A binding surface that mixes carboxylates with hydrophobic side chains poses a chemical problem: charged groups give up water reluctantly, while their nonpolar neighbours favour burial, and one partner has to accommodate both. Such a site, largely helical, lies on an EF-hand domain-containing protein from Ruegeria arenilitoris, approached here with a 125-residue nanobody. The structures are computed, and each effect on binding described below is likewise the output of a structure prediction model, with no experiment behind it.

Target sequence: MAFGKDGPLIKRSIKELLEKAGLEDDGLLDESEFIKILMHASAQRFGMAIELFFGATGIAKKYESQRLSIEHFAEGYYERMNCDDALNPFLSHDWRSIDTTIAMDRHIKESRQIRRRPRQS

Starting nanobody: QVQLVESGGGLVQAGGSLRLACIASGRTSDIKATAWFRQAPGKEREFVAAIRGVGGRTYYGESVKGRFTISRDNAKNTVYLQMNRLKPEDTAVYFCAAVLTPIYDLSDPSNYDFWGQGTQVTVSS

Predicted complex (target, then binder):
């Protein structure tokens, strides 16, 4: 299932999860621009978009927020990707110019390297 | 839409401490970041510290790292700046600022829409 074709599906899935979490979103998930940012931040990976959502709800729970906001996504993204704020798509009006595949690929490689001894080059 | 009032400024001897407070009112739940800036006579406004509304990540100017601590009390809508080991070069008017939209560069004063009137901090030798 291609992520780019699944925009309506990811929106519906996240809305159901938001309702189960008992959080208000103040219309955030109804903003098409936000959904595009989320798809971009996940590097078009459906599972990653869901993981970013769970990260954001965890942030909201930790700080006892009543509303899920774009800042919860910004903080969750920071925790997962360990990126500079300038490279955080949830903190930039010019988010389209951020190449989120670089952070995603580095994150995946670092997870693999933690399980293995460094190679001699 | 947001009003900011600073307090806690004053005169202190070098090596001493002060705690500034920035009390917010109005649309305080919409604040995405709060920061302290300072301006000494004849100098440009300098970034001191900032705290994000969510996550509580803190950011510091190079000249104050390790000496100043920014913190937040959400119940009081107040952001504090604890200033320790004060030096005469810390003498300035300290301003609280807030922004209601997400921004990545918290150190740029042009990114903040709401400002307090400032509080004077004077550090004597």
């Amino acid at each position: 299932m291609a992520f780019g074709k699944d925009g309506p599906l990811i929106k519906r899935s996240i809305k159901e999860l938001l309702e189960k979490a008992g959080l208000e979103d103040d219309g955030l998930l109804d903003e098409s621009e936000f959904i595009k940012i989320l798809m971009h931040a996940s590097a078009q990976r459906f599972g990653m978009a869901i993981e970013l959502f769970f990260g954001a709800t965890g942030i909201a729970k930790k700080y006892e927020s009543q509303r899920l906001s774009i800042e919860h996504f910004a903080e969750g993204y920071y925790e997962r990707m360990n990126c500079d704020d300038a490279l955080n798509p949830f903190l930039s009006h010019d988010w389209r110019s951020i190449d989120t595949t670089i952070a995603m690929d580095r994150h995946i490689k670092e997870s693999r390297q933690i399980r293995r001894r460094p190679r001699q080059s | 839409q947001v009003q900011l009032v600073e307090s806690g400024g004053g005169l202190v001897q070098a090596g001493g401490s002060l705690r500034l407070a920035c009390i917010a009112s109005g649309r305080t739940s919409d604040i995405k970041a709060t920061a302290w800036f300072r301006q000494a006579p004849g100098k440009e406004r300098e970034f001191v510290a900032a705290i994000r509304g969510v996550g509580g990540r803190t950011y510091y100017g190079e000249s104050v790292k390790g000496r100043f601590t920014i913190s937040r009390d959400n119940a009081k809508n107040t952001v504090y700046l604890q200033m320790n080991r004060l030096k005469p070069e810390d003498t300035a008017v300290y301003f609280c600022a807030a922004v209601l939209t997400p921004i990545y560069d918290l150190s740029d004063p042009s990114n903040y829409d709401f400002w307090g009137q400032g509080t004077q901090v004077t550090v004597s030798s």

Residues are numbered sequentially along each chain, without an antibody numbering scheme. Edits always refer to the nanobody, and each variant is compared with the parent sequence, the best design up to that point.

Initially, CDR2 supplies most of the interface. Its Arg52 and Arg57 form salt bridges with target Asp85, to which its Tyr59 hydrogen-bonds, and Arg57 also pairs with target Glu75. Val54 rests against target Glu71 and His72, and the Gly55 backbone hydrogen-bonds to target Tyr63. Lys32 in CDR1 and Pro102 and Tyr104 in CDR3 add packing.

The edit p.Pro102Thr gives a better predicted binder and is carried forward. Proline lies against target Ile70 and Leu91; threonine gives up Ile70, keeps Leu91 and hydrogen-bonds to target Glu71. A small side chain bearing both a methyl and a hydroxyl plausibly suits this border between nonpolar and acidic surface.

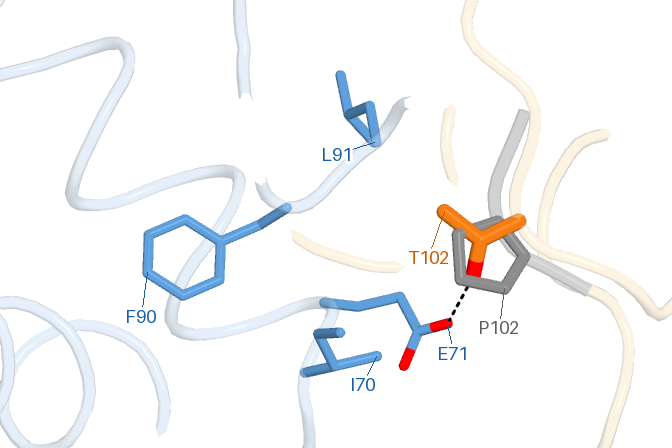
The edit p.Pro102Thr beside target Ile70, Glu71, Phe90 and Leu91, with the old side chain gray, the new one orange and target residues blue. Each close-up shows one of several predicted models, with close polar atoms joined by dashes; a bond that most other predictions lack is treated as absent in the text.

With p.Lys32Ile + p.Gly53Arg, the design scores above the parent sequence and replaces it. Lys32, which by now forms a salt bridge with target Glu71, yields to an isoleucine that only packs there. Arg53 grazes target Tyr63, where glycine had no stable contact. Its charge may complement the acidic site, but the contacts do not explain the gain.

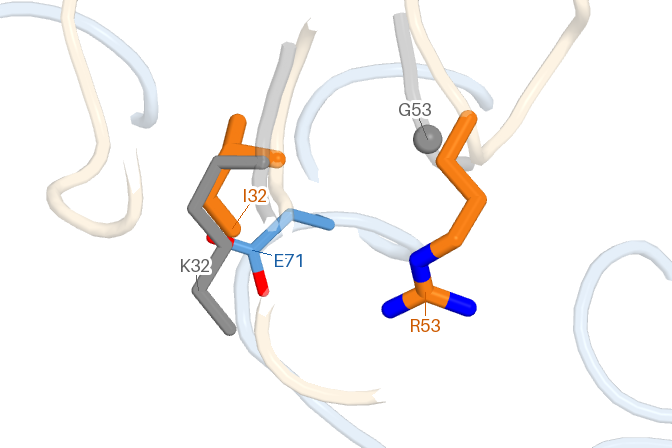
The edits p.Lys32Ile + p.Gly53Arg with target Glu71.

The variant p.Val54Ser + p.Ile103Met is a much poorer predicted binder. Valine sits against target Glu71, His72 and Glu75, which the smaller serine scarcely reaches, although binder Arg57 gains packing on Glu75. Position 103 only brushes target Leu91 with either residue, so lost nonpolar bulk at 54 is the likelier cause.

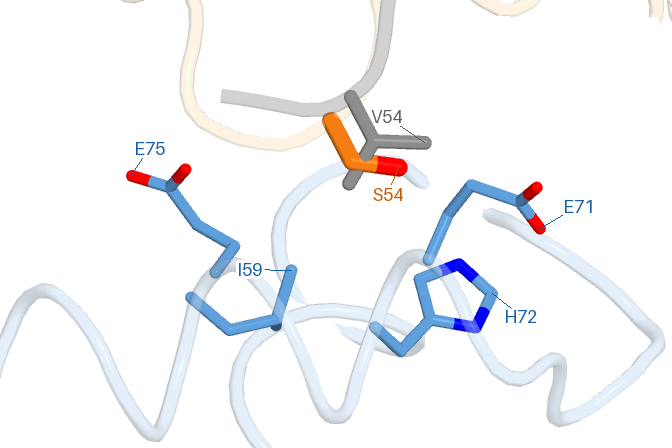
The edit p.Val54Ser with target Ile59, Glu71, His72 and Glu75.

Combining p.Ile32Phe + p.Val54Leu scores far below the parent sequence. Phe32 extends to target Leu91, and Leu54 trades target Glu75 for Tyr63. Binder Arg52 and Arg53 gain salt bridges to target Glu75 and Glu71, respectively, but Thr102 loses its hydrogen bond, and Arg52 and Tyr59 lose packing. The added bulk seems to rearrange the interface, at a cost the new contacts do not offset.

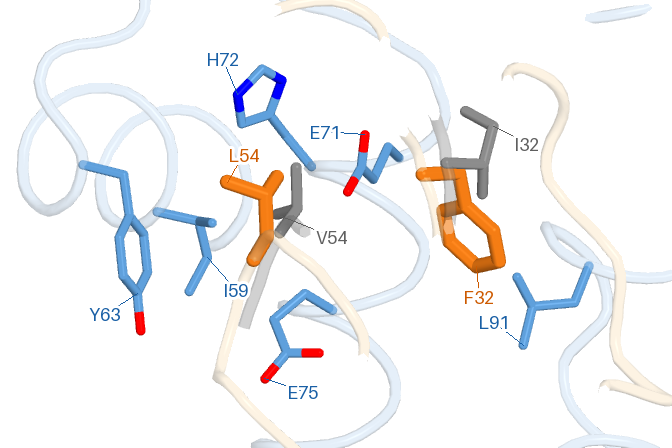
The edits p.Ile32Phe + p.Val54Leu with target Tyr63, Glu71, His72, Glu75 and Leu91.

For p.Arg52Tyr + p.Ile103Leu, the result is a far poorer predicted binder, which the model cannot place reliably. Arg52 pairs its charge with target Asp85 while lying against target Leu91, and tyrosine cannot supply that charge. This probably matters more than the conservative exchange at the marginal position 103.

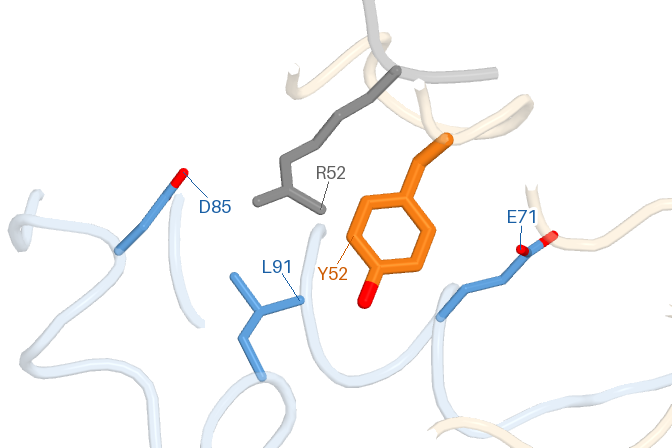
The edit p.Arg52Tyr with target Glu71, Asp85 and Leu91.

The pair p.Arg52His + p.Thr102Lys scores well below the parent sequence, with no dependable binding geometry. Histidine is shorter than arginine and mostly neutral, making it an unlikely partner for a salt bridge with target Asp85. Lysine also displaces the compact threonine between target Glu71 and Leu91, so either edit could be responsible.

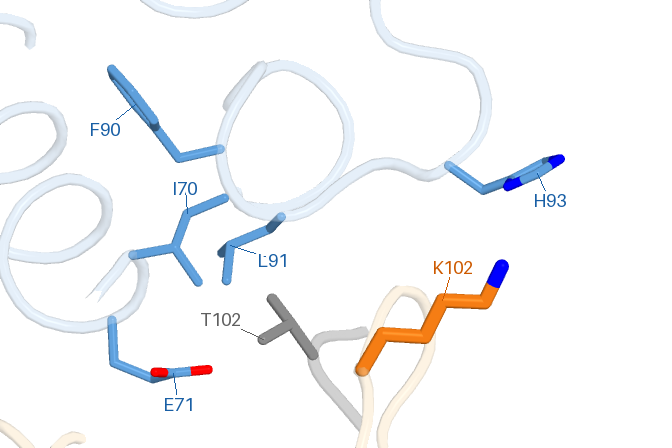
The edit p.Thr102Lys, overlaid on the earlier pose, with target Ile70, Glu71, Phe90, Leu91 and His93.

On its own, p.Tyr59Trp makes a poorer predicted binder. Tyrosine both packs and hydrogen-bonds with target Asp85, whereas tryptophan hardly meets it. An aromatic ring alone appears insufficient, and the placement of the phenolic hydroxyl probably matters.

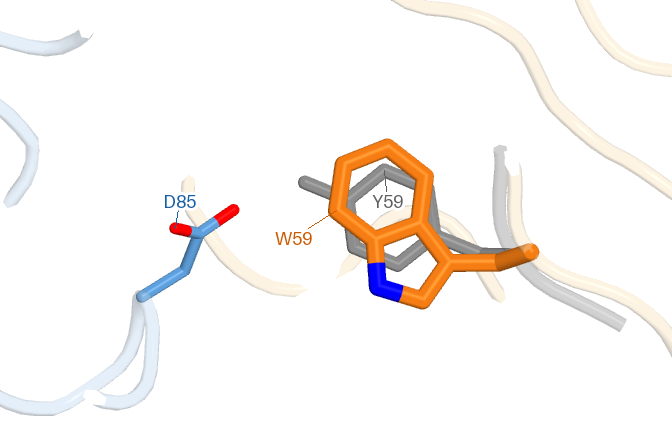
The edit p.Tyr59Trp with target Asp85.

The single edit p.Ile103Gln scores about level with the parent sequence and is not retained. Both side chains merely skim target Leu91, consistent with a peripheral position that accepts polar or nonpolar character.

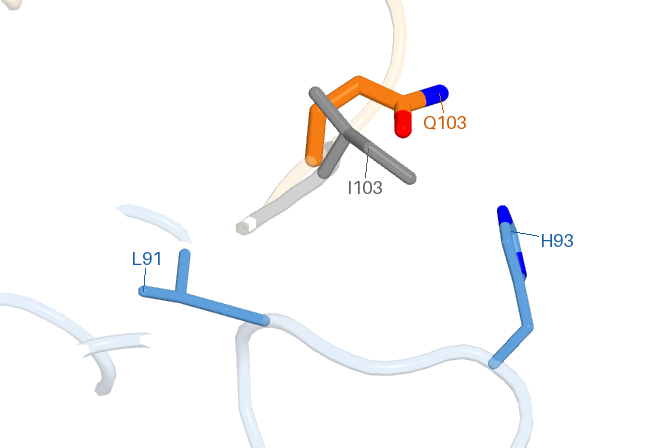
The edit p.Ile103Gln with target Leu91 and His93.

A much poorer predicted binder results from p.Arg52Val + p.Gly55Ile + p.Arg57Val, and its placement is uncertain. Valines cannot make the arginines' salt bridges to target Asp85 and Glu75, and isoleucine may strain the loop where Gly55 bonds to target Tyr63. These effects cannot be separated.

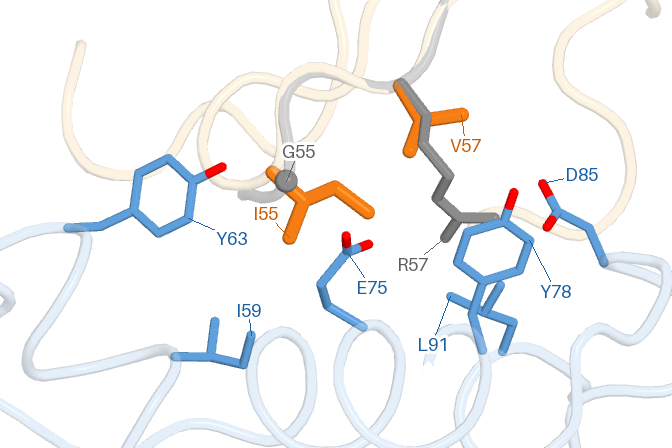
The edits p.Gly55Ile + p.Arg57Val, overlaid on the earlier pose, with target Tyr63, Glu75, Tyr78 and Asp85.

The variant p.Gly56Phe + p.Arg57Leu falls far below the parent sequence and has no trustworthy modelled complex. Arg57 spans target Glu75 and Asp85 and rests on target Tyr78; leucine could offer packing but neither ion pair. A large ring replacing Gly56, which lightly touches target Tyr63, may also disturb the loop.

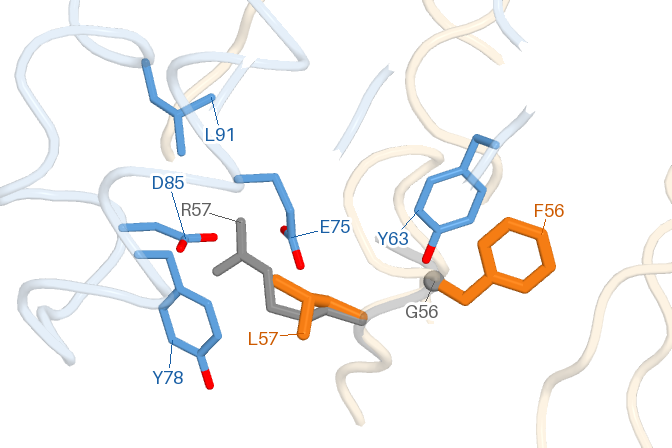
The edits p.Gly56Phe + p.Arg57Leu, overlaid on the earlier pose, with target Tyr63, Glu75, Tyr78 and Asp85.

Under p.Ile32Lys + p.Asp108Ser, predicted binding is essentially unchanged, and the parent sequence stays. Lysine keeps the packing on target Glu71 and restores the salt bridge, while position 108 makes no lasting contact in either form. That ion pair seems to bring little net benefit, perhaps because water competes for it.

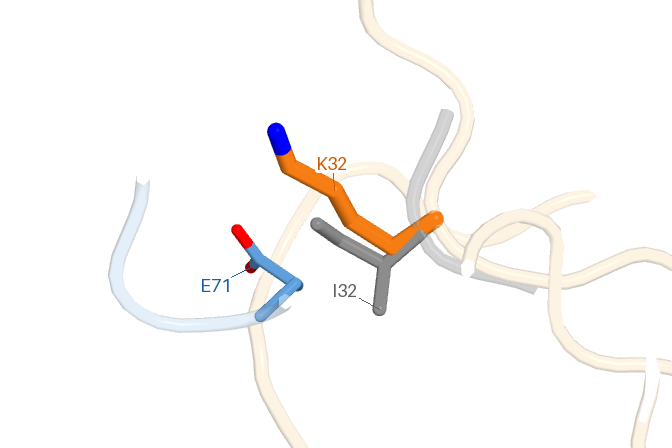
The edit p.Ile32Lys with target Glu71.

With p.Arg57Thr + p.Tyr59Ala, the nanobody is a far poorer predicted binder and cannot be positioned with confidence. The edits remove two of the three polar partners of target Asp85, along with the salt bridge to target Glu75. Both replacements are probably too short to reach these carboxylates.

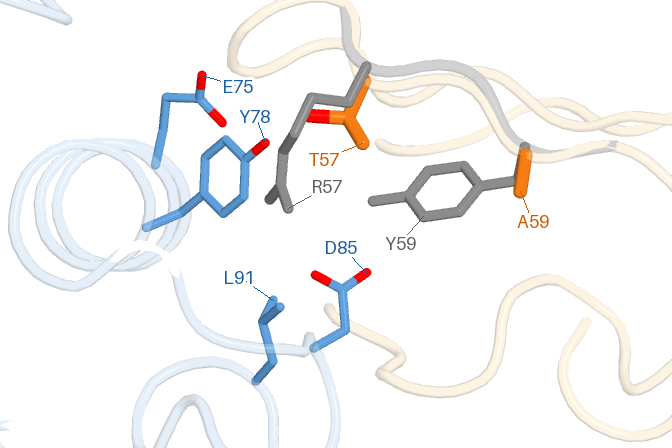
The edits p.Arg57Thr + p.Tyr59Ala, overlaid on the earlier pose, with target Glu75, Tyr78, Asp85 and Leu91.

The combination p.Asp30Thr + p.Val54Asp scores far below the parent sequence, leaving the binding mode unresolved. Asp30 has no persistent target contact, whereas Val54 lies against target Glu71, His72 and Glu75. Repulsion between the new carboxylate and those glutamates is the likely explanation.

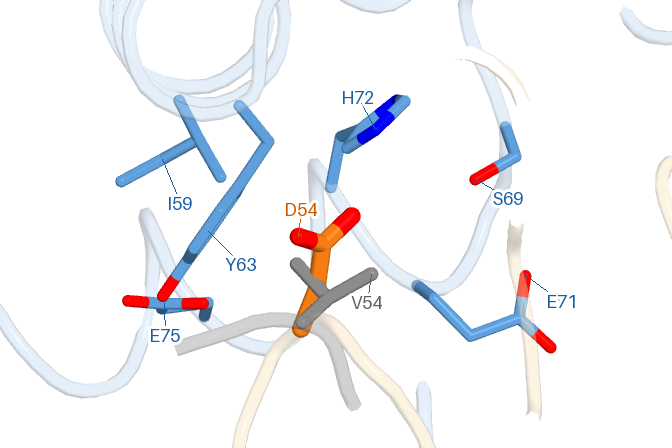
The edit p.Val54Asp with target Tyr63, Glu71, His72 and Glu75.

The variant p.Val54Ile + p.Leu100Glu + p.Ile103Gln is a better predicted binder and becomes the parent sequence. Isoleucine keeps the three contacts of valine and adds target Tyr63, retaining the β-branch while extending by one carbon. Position 100 stays clear of the target, and Gln103, neutral when tried alone, still only skims target Leu91. The contacts point to Ile54, although no variant isolates it.

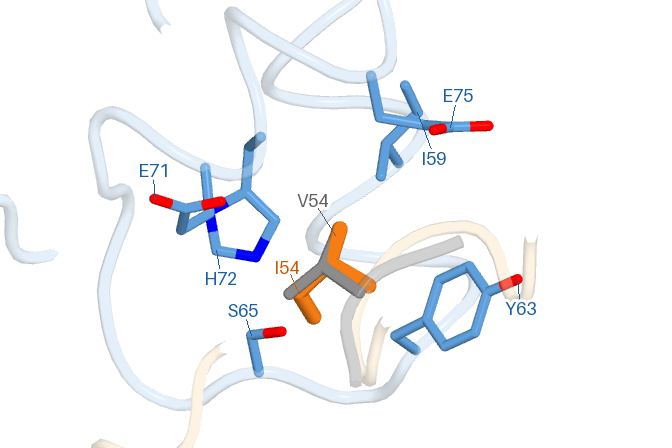
The edit p.Val54Ile with target Tyr63, Glu71, His72 and Glu75.

Introducing p.Ile54Leu + p.Tyr104Gly puts the score far below that of the parent sequence. Leu54 keeps the contacts of isoleucine and adds target Ile59, but glycine abandons the packing of Tyr104 on target Asp85, Ala86 and Ser92. Although Gln103 now rests on target Leu91, Thr102 loses both its contacts and Arg57 its salt bridge to target Glu75, suggesting a wider loosening.

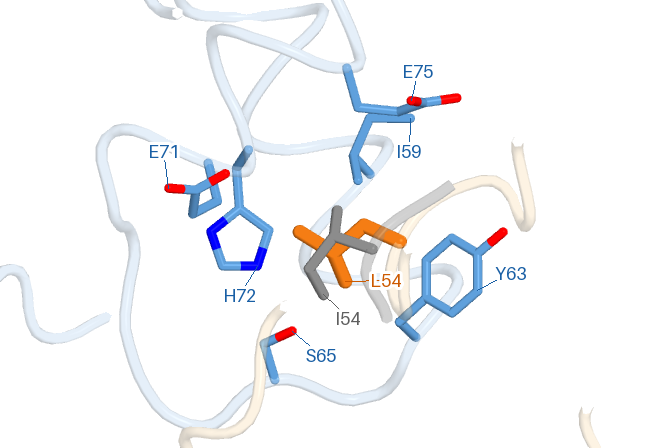
The edit p.Ile54Leu with target Ile59, Tyr63, Glu71, His72 and Glu75.

The triple edit p.Gly55Ala + p.Gly56Leu + p.Thr102Arg yields a poorer predicted binder. Ala55 keeps the backbone bond to target Tyr63 and adds packing on target Glu75, while Leu56 loses glycine's faint contact. Arg102 leaves target Glu71 for a salt bridge with Glu33, packs along target Phe90 to His93, and hydrogen-bonds with Ser92 and His93. Binder Tyr104 gains a backbone bond to target Leu91, but Ile54 loses target Tyr63 and Glu75. The new CDR3 contacts may come at the expense of the CDR2 fit.

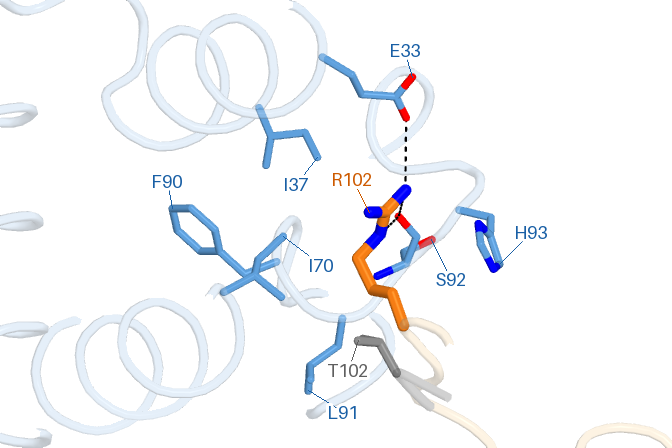
The edit p.Thr102Arg with target Glu33, Phe90, Leu91, Ser92 and His93.

Taken alone, p.Tyr104Gly scores far below the parent sequence. The ring's packing on target Asp85, Ala86 and Ser92 disappears, and binder Thr102 loses target Leu91, suggesting that tyrosine also steadies CDR3. This edit could therefore account for the earlier loss when paired with Leu54, whose own effect remains unknown.

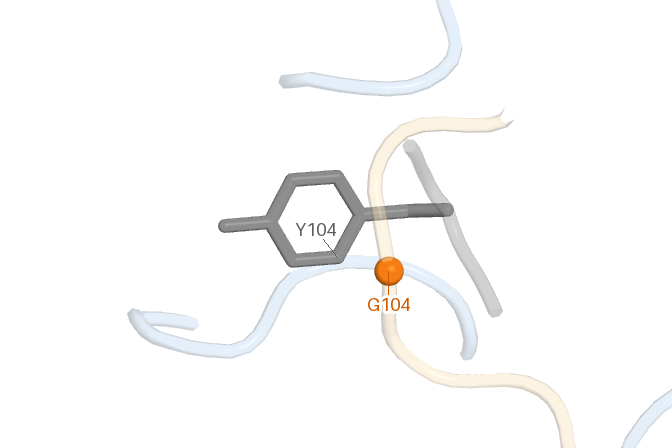
The edit p.Tyr104Gly, with the old binder overlaid on the new pose and no target residue near enough to draw.

The best design overall carries p.Lys32Ile + p.Gly53Arg + p.Val54Ile + p.Leu100Glu + p.Pro102Thr + p.Ile103Gln. It is a far better predicted binder than the starting nanobody, though its interface is modelled with only moderate confidence.

Final nanobody: QVQLVESGGGLVQAGGSLRLACIASGRTSDIIATAWFRQAPGKEREFVAAIRRIGGRTYYGESVKGRFTISRDNAKNTVYLQMNRLKPEDTAVYFCAAVETTQYDLSDPSNYDFWGQGTQVTVSS

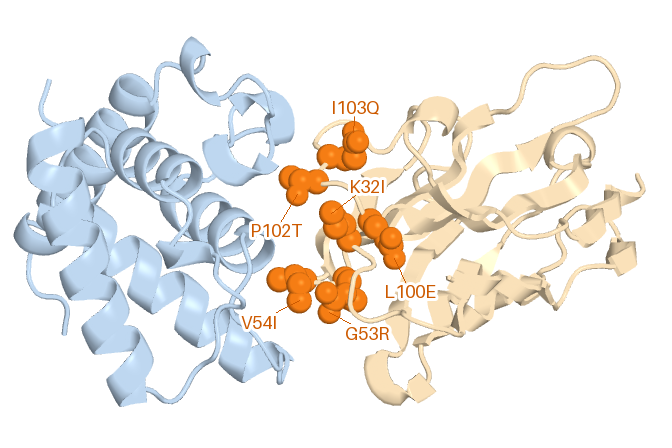
The whole final complex, with the target pale blue, the binder pale orange and side chains that differ from the start as orange spheres.

For this target, the predictions favour long cationic side chains at binder positions 52 and 57 and a tyrosine at 59, converging on target Asp85, with Arg57 also reaching target Glu75. Every variant replacing either arginine loses a reliable placement, although each carries other edits too. They also favour a β-branched hydrophobic residue at 54 against target Tyr63, Glu71, His72 and Glu75, a compact hydrogen-bonding threonine at 102 between target Glu71 and Leu91, and the tyrosine ring at 104 over target Asp85, Ala86 and Ser92. Binder position 32 appears to accept isoleucine or lysine, and 103 isoleucine or glutamine.

The predictions argue against small polar or acidic residues at 54, tryptophan at 59 and glycine at 104, and, less directly, against enlarging the glycines at 55 and 56. Extra salt bridges or broader packing do not by themselves improve predicted binding when the established contacts loosen in exchange.